Biochemist: The target is a DNA-binding XRE family transcriptional regulator from Betaproteobacteria: MDKNEQRLKMIGASIKRKREETGYTQKLVAEHLDITEKTYSEYERGKTQPPLLKLIAIAEFFECRLDELLVGISPAPDDQAQHIASLLHGLKRADRHHIVKIVEKIVLIAKGKIKVDT

The starting nanobody, numbered sequentially, is: EVQLVESGGRLVRTGGSLRLSCAASGSTSGIRRTGWFRQAPGKEREVVALIEMEDGRTWHADFVKGRFTISRDNAKNTVYLQMNSLKPEDTAVYYCAASVSGRYGRYWGQGTQVTVSS

The predicted pose of the binder on its target:
């Protein structure tokens, strides 16, 4: 199975899982997208590539992030990023900026782009 | 933030009628879609009916077509579910949920119990 066939299967499985979590039927989603139920079913089965704007509309209709439909396609830093965002939420603007600068340095050290000064 | 409060759930006999209400408060101006969902013991939550606040378009699940009707009263920020010809299999906790433009996820009420006796 080539890499893109595998990606389409993974995207389709994520679409199906998110739809089942909403409690929506394939018929309901197809009607919302103004496509046939057959075409929508092909998206979930990975038989047909959803156009980018349809994939965005699916995410919007499911009230989920677009990256939740791309699980397993790329690394998922979103959990850690969301945690960091929530930690920053209650801070004053100046403190938030200072912390972001520290995080940038730590990321560069982790990537080996700079060294820690002692 | 949006708060939803369901009301009207009670015990009714098979063939009876009941109207559920979902009152919205808080930042209600951005509500895009409101819906009724139900969850019976040991089953997954399922969509019953939806209403789009922009154009008033409604959708009803096949298992309630002809029996249940979703409607709204914009002046009261309230969405209703009229339930007619009730059956024992309609016994469930009924939840309302709303999506808001520009936000992920849905706001949920606490649920209201509907019990249909034979």
């Amino acid at each position: 199975m080539d890499k893109n066939e595998q990606r389409l299967k993974m995207i389709g499985a994520s679409i199906k899982r998110k739809r089942e979590e909403t409690g929506y039927t394939q018929k309901l989603v197809a009607e919302h997208l103004d496509i046939t139920e057959k075409t929508y079913s092909e998206y979930e089965r990975g038989k047909t590539q959803p156009p980018l704007l349809k994939l965005i509309a699916i995410a919007e209709f499911f009230e989920c992030r677009l990256d939740e439909l791309l699980v397993g396609i790329s690394p998922a830093p979103d959990d850690q990023a969301q945690h960091i965002a929530s930690l920053l939420h209650g801070l004053k603007r100046a403190d938030r900026h200072h912390i972001v600068k520290i995080v940038e340095k730590i990321v560069l050290i982790a990537k080996g782009k700079i060294k820690v000064d002692t | 933030e949006v708060q939803l409060v369901e009301s009207g759930g009670r015990l009714v006999r098979t063939g009876g009628s009941l109207r559920l209400s979902c009152a919205a408060s808080g930042s209600t101006s951005g509500i895009r879609r409101t819906g009724w969902f139900r969850q019976a013991p040991g089953k997954e939550r399922e969509v019953v009916a939806l209403i789009e606040m922009e154009d008033g378009r409604t959708w009803h699940a096949d298992f309630v077509k002809g029996r249940f009707t979703i409607s709204r009263d914009n002046a009261k920020n309230t969405v209703y579910l009229q339930m007619n010809s009730l059956k024992p299999e309609d016994t469930a906790v009924y939840y309302c949920a709303a999506s808001v433009s520009g936000r992920y996820g849905r706001y949920w009420g606490q649920g209201t119990q509907v019990t249909v006796s034979s």

Structural biologist: All the structures and binding effects here are computed predictions, not measurements.

Biochemist: What does the first step, L50R/S99Y/R106S, do?

Structural biologist: It is predicted to diminish binding sharply, so the start remains our baseline. There, binder L50 rests against target Y24 and L28, S99 hydrogen-bonds to target E63, and R106 ties together target T22, Y24 and E63. The variant has no reliable pose; placing a charge on a hydrophobic patch may be partly responsible.

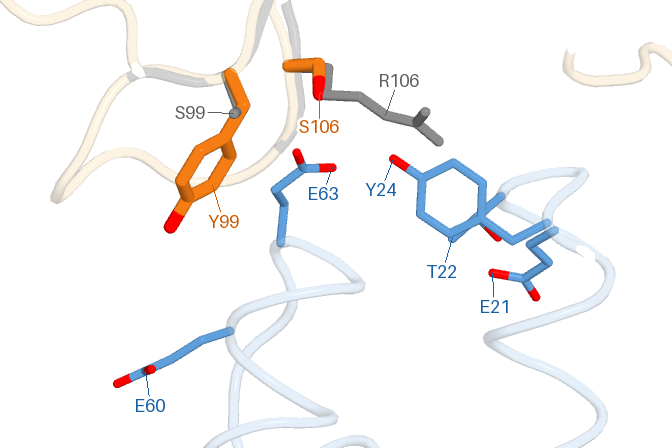
R106S and S99Y on the earlier pose, old side chains gray and new orange, with target T22, Y24 and E63 in blue. These views use one predicted model apiece and draw its polar contacts as dashes; a bond that most other predictions lack is treated as absent in the text.

Biochemist: And T34V/Y104F/R106L?

Structural biologist: Predicted binding is improved, making this the baseline. The pose shifts: where Y104 touched target C64 and R65, F104 nestles among target K18, E21, T22 and F62, perhaps more easily without a hydroxyl. L106 still touches target T22 but lacks arginine's polar bonds. Target E63 loses its bonds to binder R33 and S99, engaging the backbone of G102, R103 and F104 instead. Binder F37 gains target G23, while position 34 has no steady contact either way. No single change can take the credit.

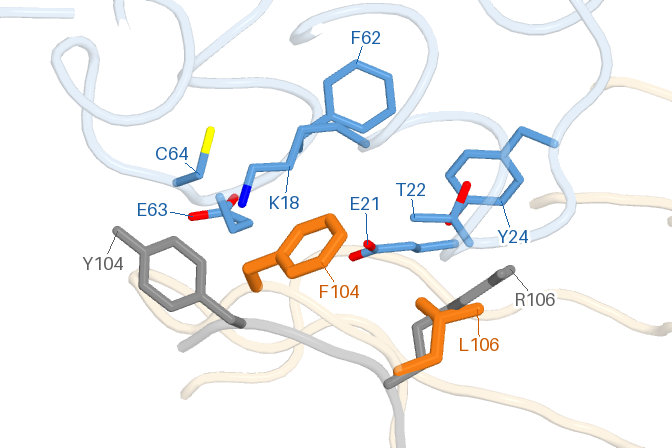
Y104F and R106L on the new pose, with target K18, T22, F62 and E63.

Biochemist: How about R33Y/R103E/F104K?

Structural biologist: Predicted affinity is far lower, and the baseline stands. R33 had hydrogen-bonded to target F61's backbone, and R103's backbone to target E63's. The new placement is uncertain, but glutamate could repel E63, and lysine probably replaces the F104 ring poorly.

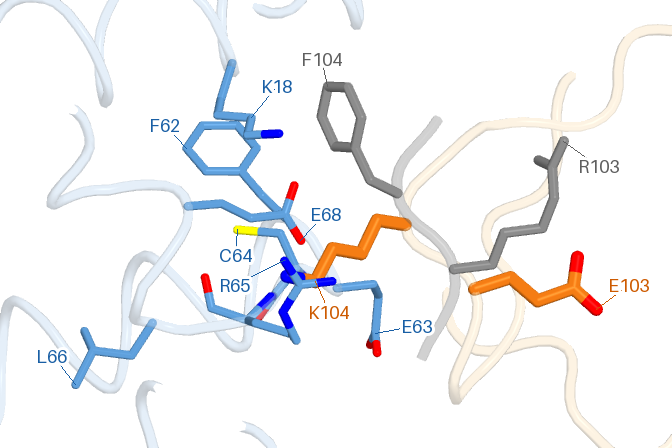
F104K and R103E on the earlier pose, near target K18, F62 and E63.

Biochemist: What comes of L50R/S101N/F104Y?

Structural biologist: It is predicted to be strongly deleterious and is dropped. No convincing complex emerges. S101 only grazed target E63, so I suspect the charge beside target L28 or the hydroxyl added to the ring against target F62.

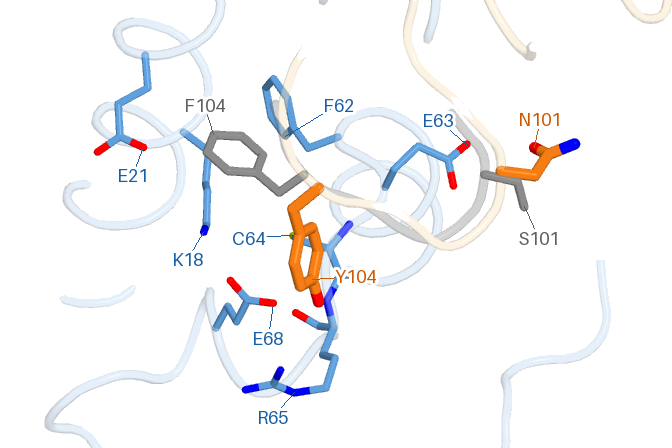
F104Y and S101N on the earlier pose, near target K18, F62 and E63.

Biochemist: And R32H/R33L/R103N?

Structural biologist: Predicted binding is greatly reduced, with no dependable pose, so the arginines stay. R32 and R103 contacted target E63, and R33 held target F61. Stripping positive charge from around an acidic residue plausibly hurts.

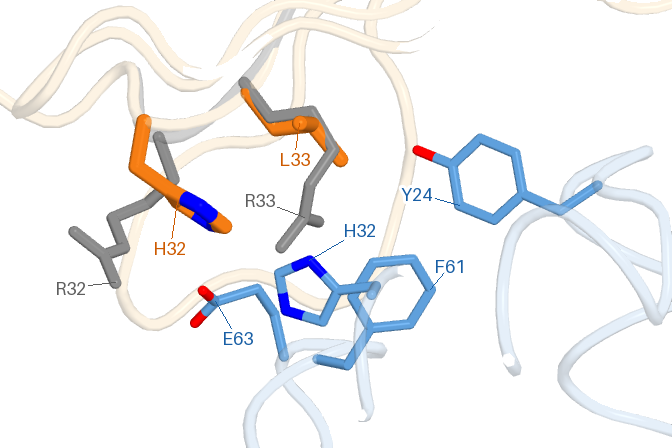
R33L and R32H on the earlier pose, near target F61 and E63.

Biochemist: What about R33I/V100N/S101N?

Structural biologist: This is predicted to diminish binding severely and is discarded. V100 and S101 merely brushed target E63. The new contacts are unclear, though isoleucine's side chain cannot supply R33's hydrogen bond to target F61, which may matter more.

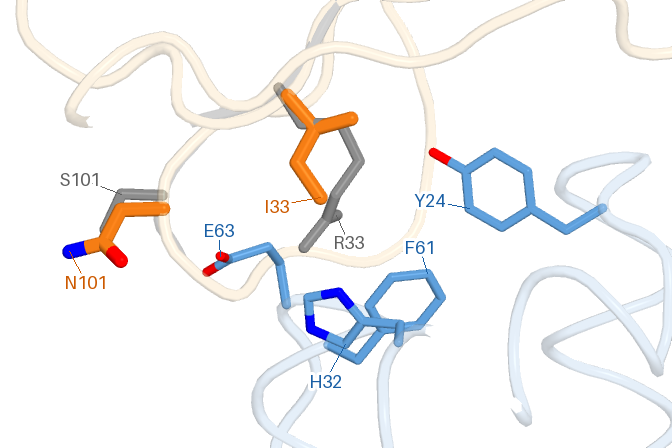
R33I and S101N on the earlier pose, near target F61 and E63.

Biochemist: How does R32K/L50V/S101Y fare?

Structural biologist: It is predicted to boost binding and becomes the baseline. R32 simply leaned on target E63; K32 adds a salt bridge to it and a hydrogen bond to target E60's backbone. The smaller V50 keeps target L28 but releases Y24, which now hydrogen-bonds to binder R33. Y101, like serine, hardly reaches target E63. F104 picks up target C64, and R103 loses its backbone bond. The new polar contacts could explain the gain, but the changes aren't separated.

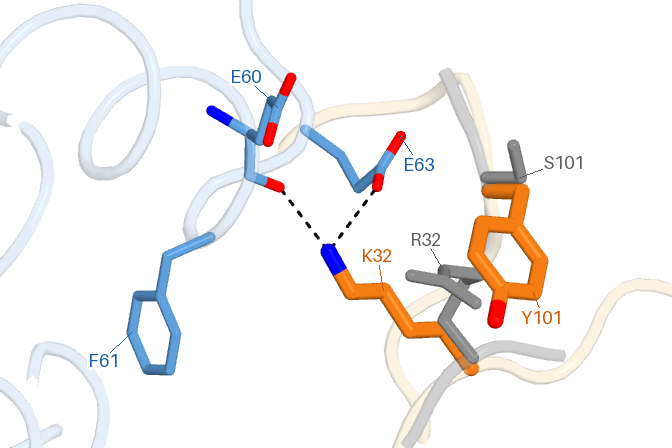
R32K and S101Y with target E60, F61 and E63.

Biochemist: And K32N/V100R/F104N?

Structural biologist: Predicted affinity is much lower, so none is kept. V100 was peripheral, but asparagine offers neither K32's charge for target E63 nor F104's broad surface against target T22 and F62. Either loss might explain why no clear pose appears.

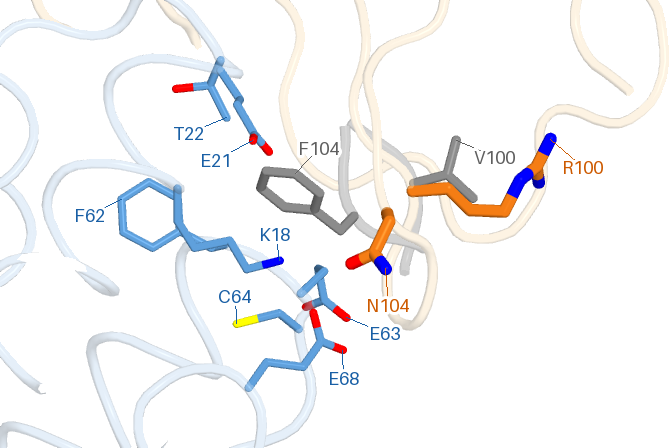
F104N and V100R on the earlier pose, near target T22, F62 and E63.

Biochemist: What does G30S/M53L/E54G do?

Structural biologist: The step is predicted to be beneficial, and all three changes join the baseline. None of these binder loop positions touches the target consistently, before or after, so the contacts don't explain it.

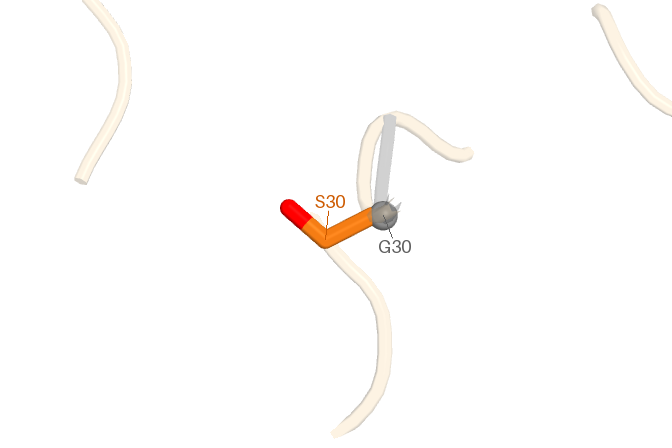
G30S, with no target residue near enough to draw.

Biochemist: And R33N/L53I/S99Q?

Structural biologist: Predicted binding is sharply reduced, and the baseline holds. L53 had no steady partner, and S99 only skimmed target Y24. The variant can't be placed reliably, but asparagine is probably too short to bridge target Y24 and F61 as R33 did.

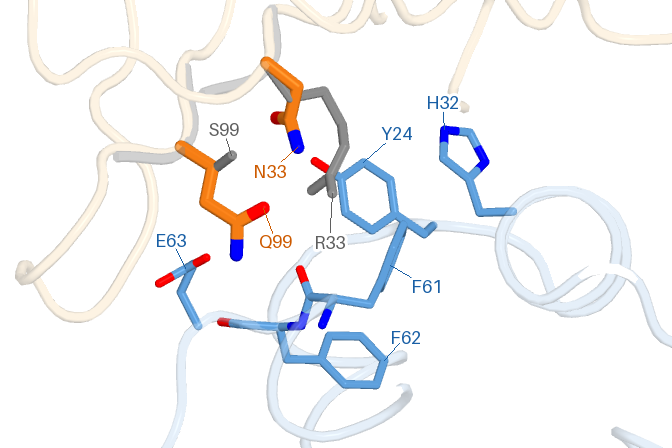
R33N and S99Q on the earlier pose, near target Y24 and F61.

Biochemist: How about V50L/F104Y/L106P?

Structural biologist: That is predicted to be highly deleterious and is set aside. The old residues met target L28, F62 and T22, respectively; the new arrangement is unresolved. L50 and Y104 both fit the starting complex, so the trouble may be proline distorting the binder's CDR3 loop, or tyrosine suiting the shifted pose poorly.

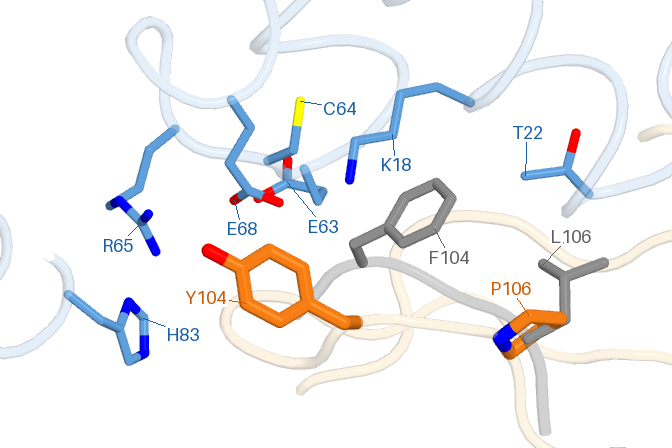
F104Y and L106P on the earlier pose, near target K18, T22 and E63.

Biochemist: What happens with Y101N/G102Y/L106V?

Structural biologist: Far lower predicted affinity leaves the baseline in place. Y101 made little contact, but G102's backbone bonded to target E63 and L106 lay against target T22. Without a trustworthy pose, I can only suggest that the loop needs glycine's flexibility or leucine's reach.

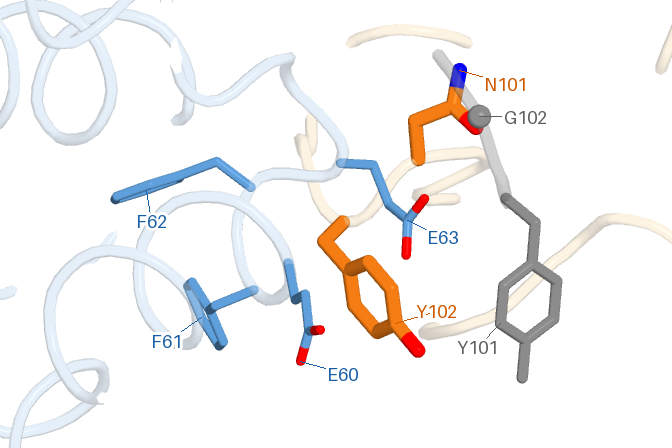
G102Y and Y101N on the earlier pose, near target F62 and E63.

Biochemist: And V50L/Y101P/L106P?

Structural biologist: It is predicted to diminish binding greatly and isn't retained. No settled pose appears. Leucine at 50 previously sat against target L28, as valine does, so I suspect the prolines, which could bend CDR3 away from target T22 and E63.

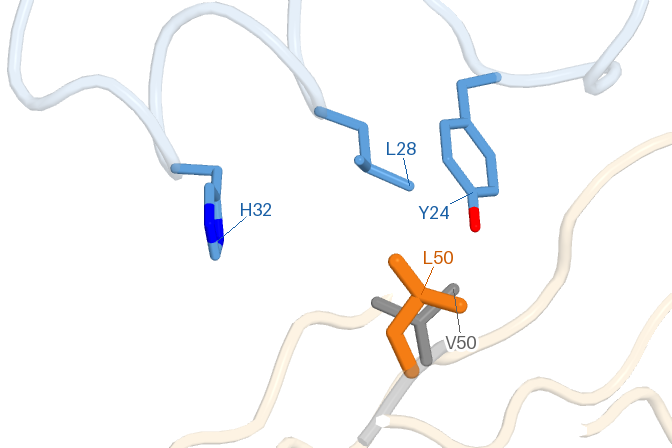
V50L with target Y24, L28 and H32.

Biochemist: What about E52I/W59V/L106M?

Structural biologist: Predicted binding is heavily reduced, so we keep the baseline. E52 hydrogen-bonded to target H32, W59 covered target L28 and bonded to E31, and L106 touched target T22. The new geometry is uncertain, but isoleucine and valine cannot make those side-chain bonds, and losing tryptophan's large ring may also cost.

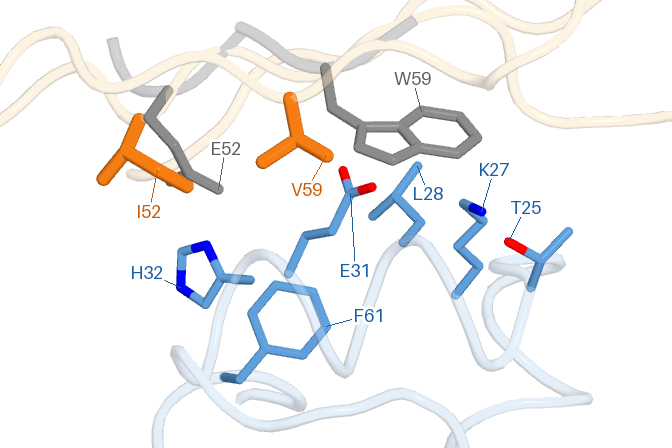
W59V and E52I with target L28, E31 and H32.

Biochemist: And R33K/V50L/G102E?

Structural biologist: This step is predicted to be very deleterious and is dropped, with its pose undetermined. Lysine keeps the charge but lacks arginine's branched tip, perhaps needed to link target Y24 and F61. Glutamate could also repel G102's former partner, target E63. Leucine beside target L28 seems less suspect.

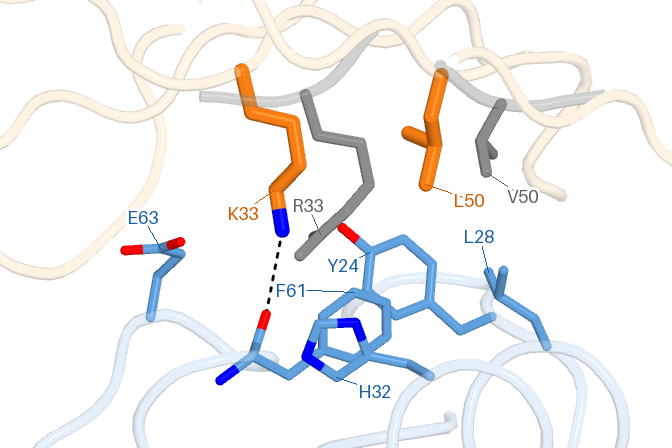
R33K and V50L with target Y24, L28 and F61.

Biochemist: How does R33N/V50L/Y101R fare?

Structural biologist: Predicted affinity is much lower, and the baseline stays. No firm pose emerges. Y101 scarcely met target E63 and leucine has fitted against target L28 before, so losing R33's bonds to target Y24 and F61 seems the likeliest cause.

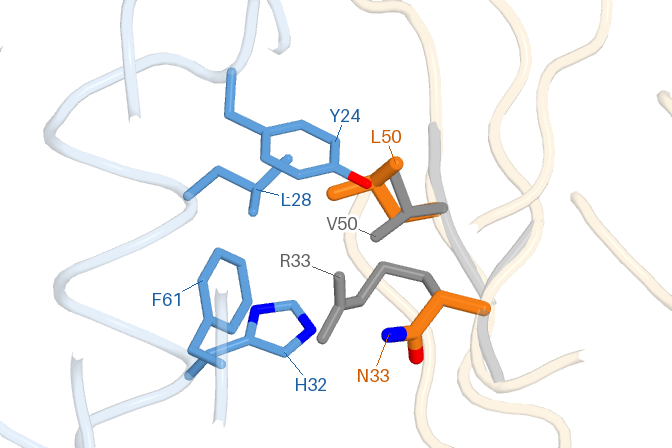
R33N and V50L on the earlier pose, near target Y24, L28 and F61.

Biochemist: Which design is best overall?

Structural biologist: The one combining T34V/Y104F/R106L, R32K/L50V/S101Y and G30S/M53L/E54G, with a confidently modelled interface and far higher predicted affinity than the start: EVQLVESGGRLVRTGGSLRLSCAASGSTSSIKRVGWFRQAPGKEREVVAVIELGDGRTWHADFVKGRFTISRDNAKNTVYLQMNSLKPEDTAVYYCAASVYGRFGLYWGQGTQVTVSS

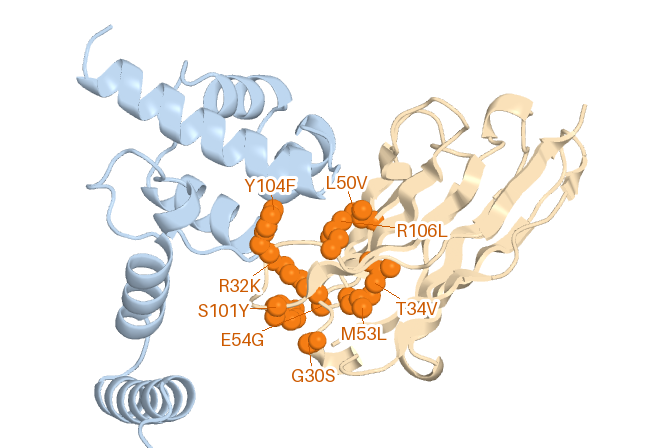
The final complex, target pale blue and binder pale orange, with side chains that differ from the start as orange spheres.

Biochemist: So what does this target want from a binder?

Structural biologist: The predictions favor hydrophobic cover for target Y24 and L28, supplied by binder F37, V47, V50 and W59, with F104 and L106 against target T22. Polar contacts complete the interface: binder K32 and the backbone of G102 and F104 hold target E63, R33 bridges target Y24 and F61, E52 meets target H32, and D62 pairs with target K27.

They disfavor replacing binder R33, putting arginine at 50, making 104 more polar, enlarging G102 or adding proline to CDR3. Because every step bundles several changes, each of those warnings remains an inference.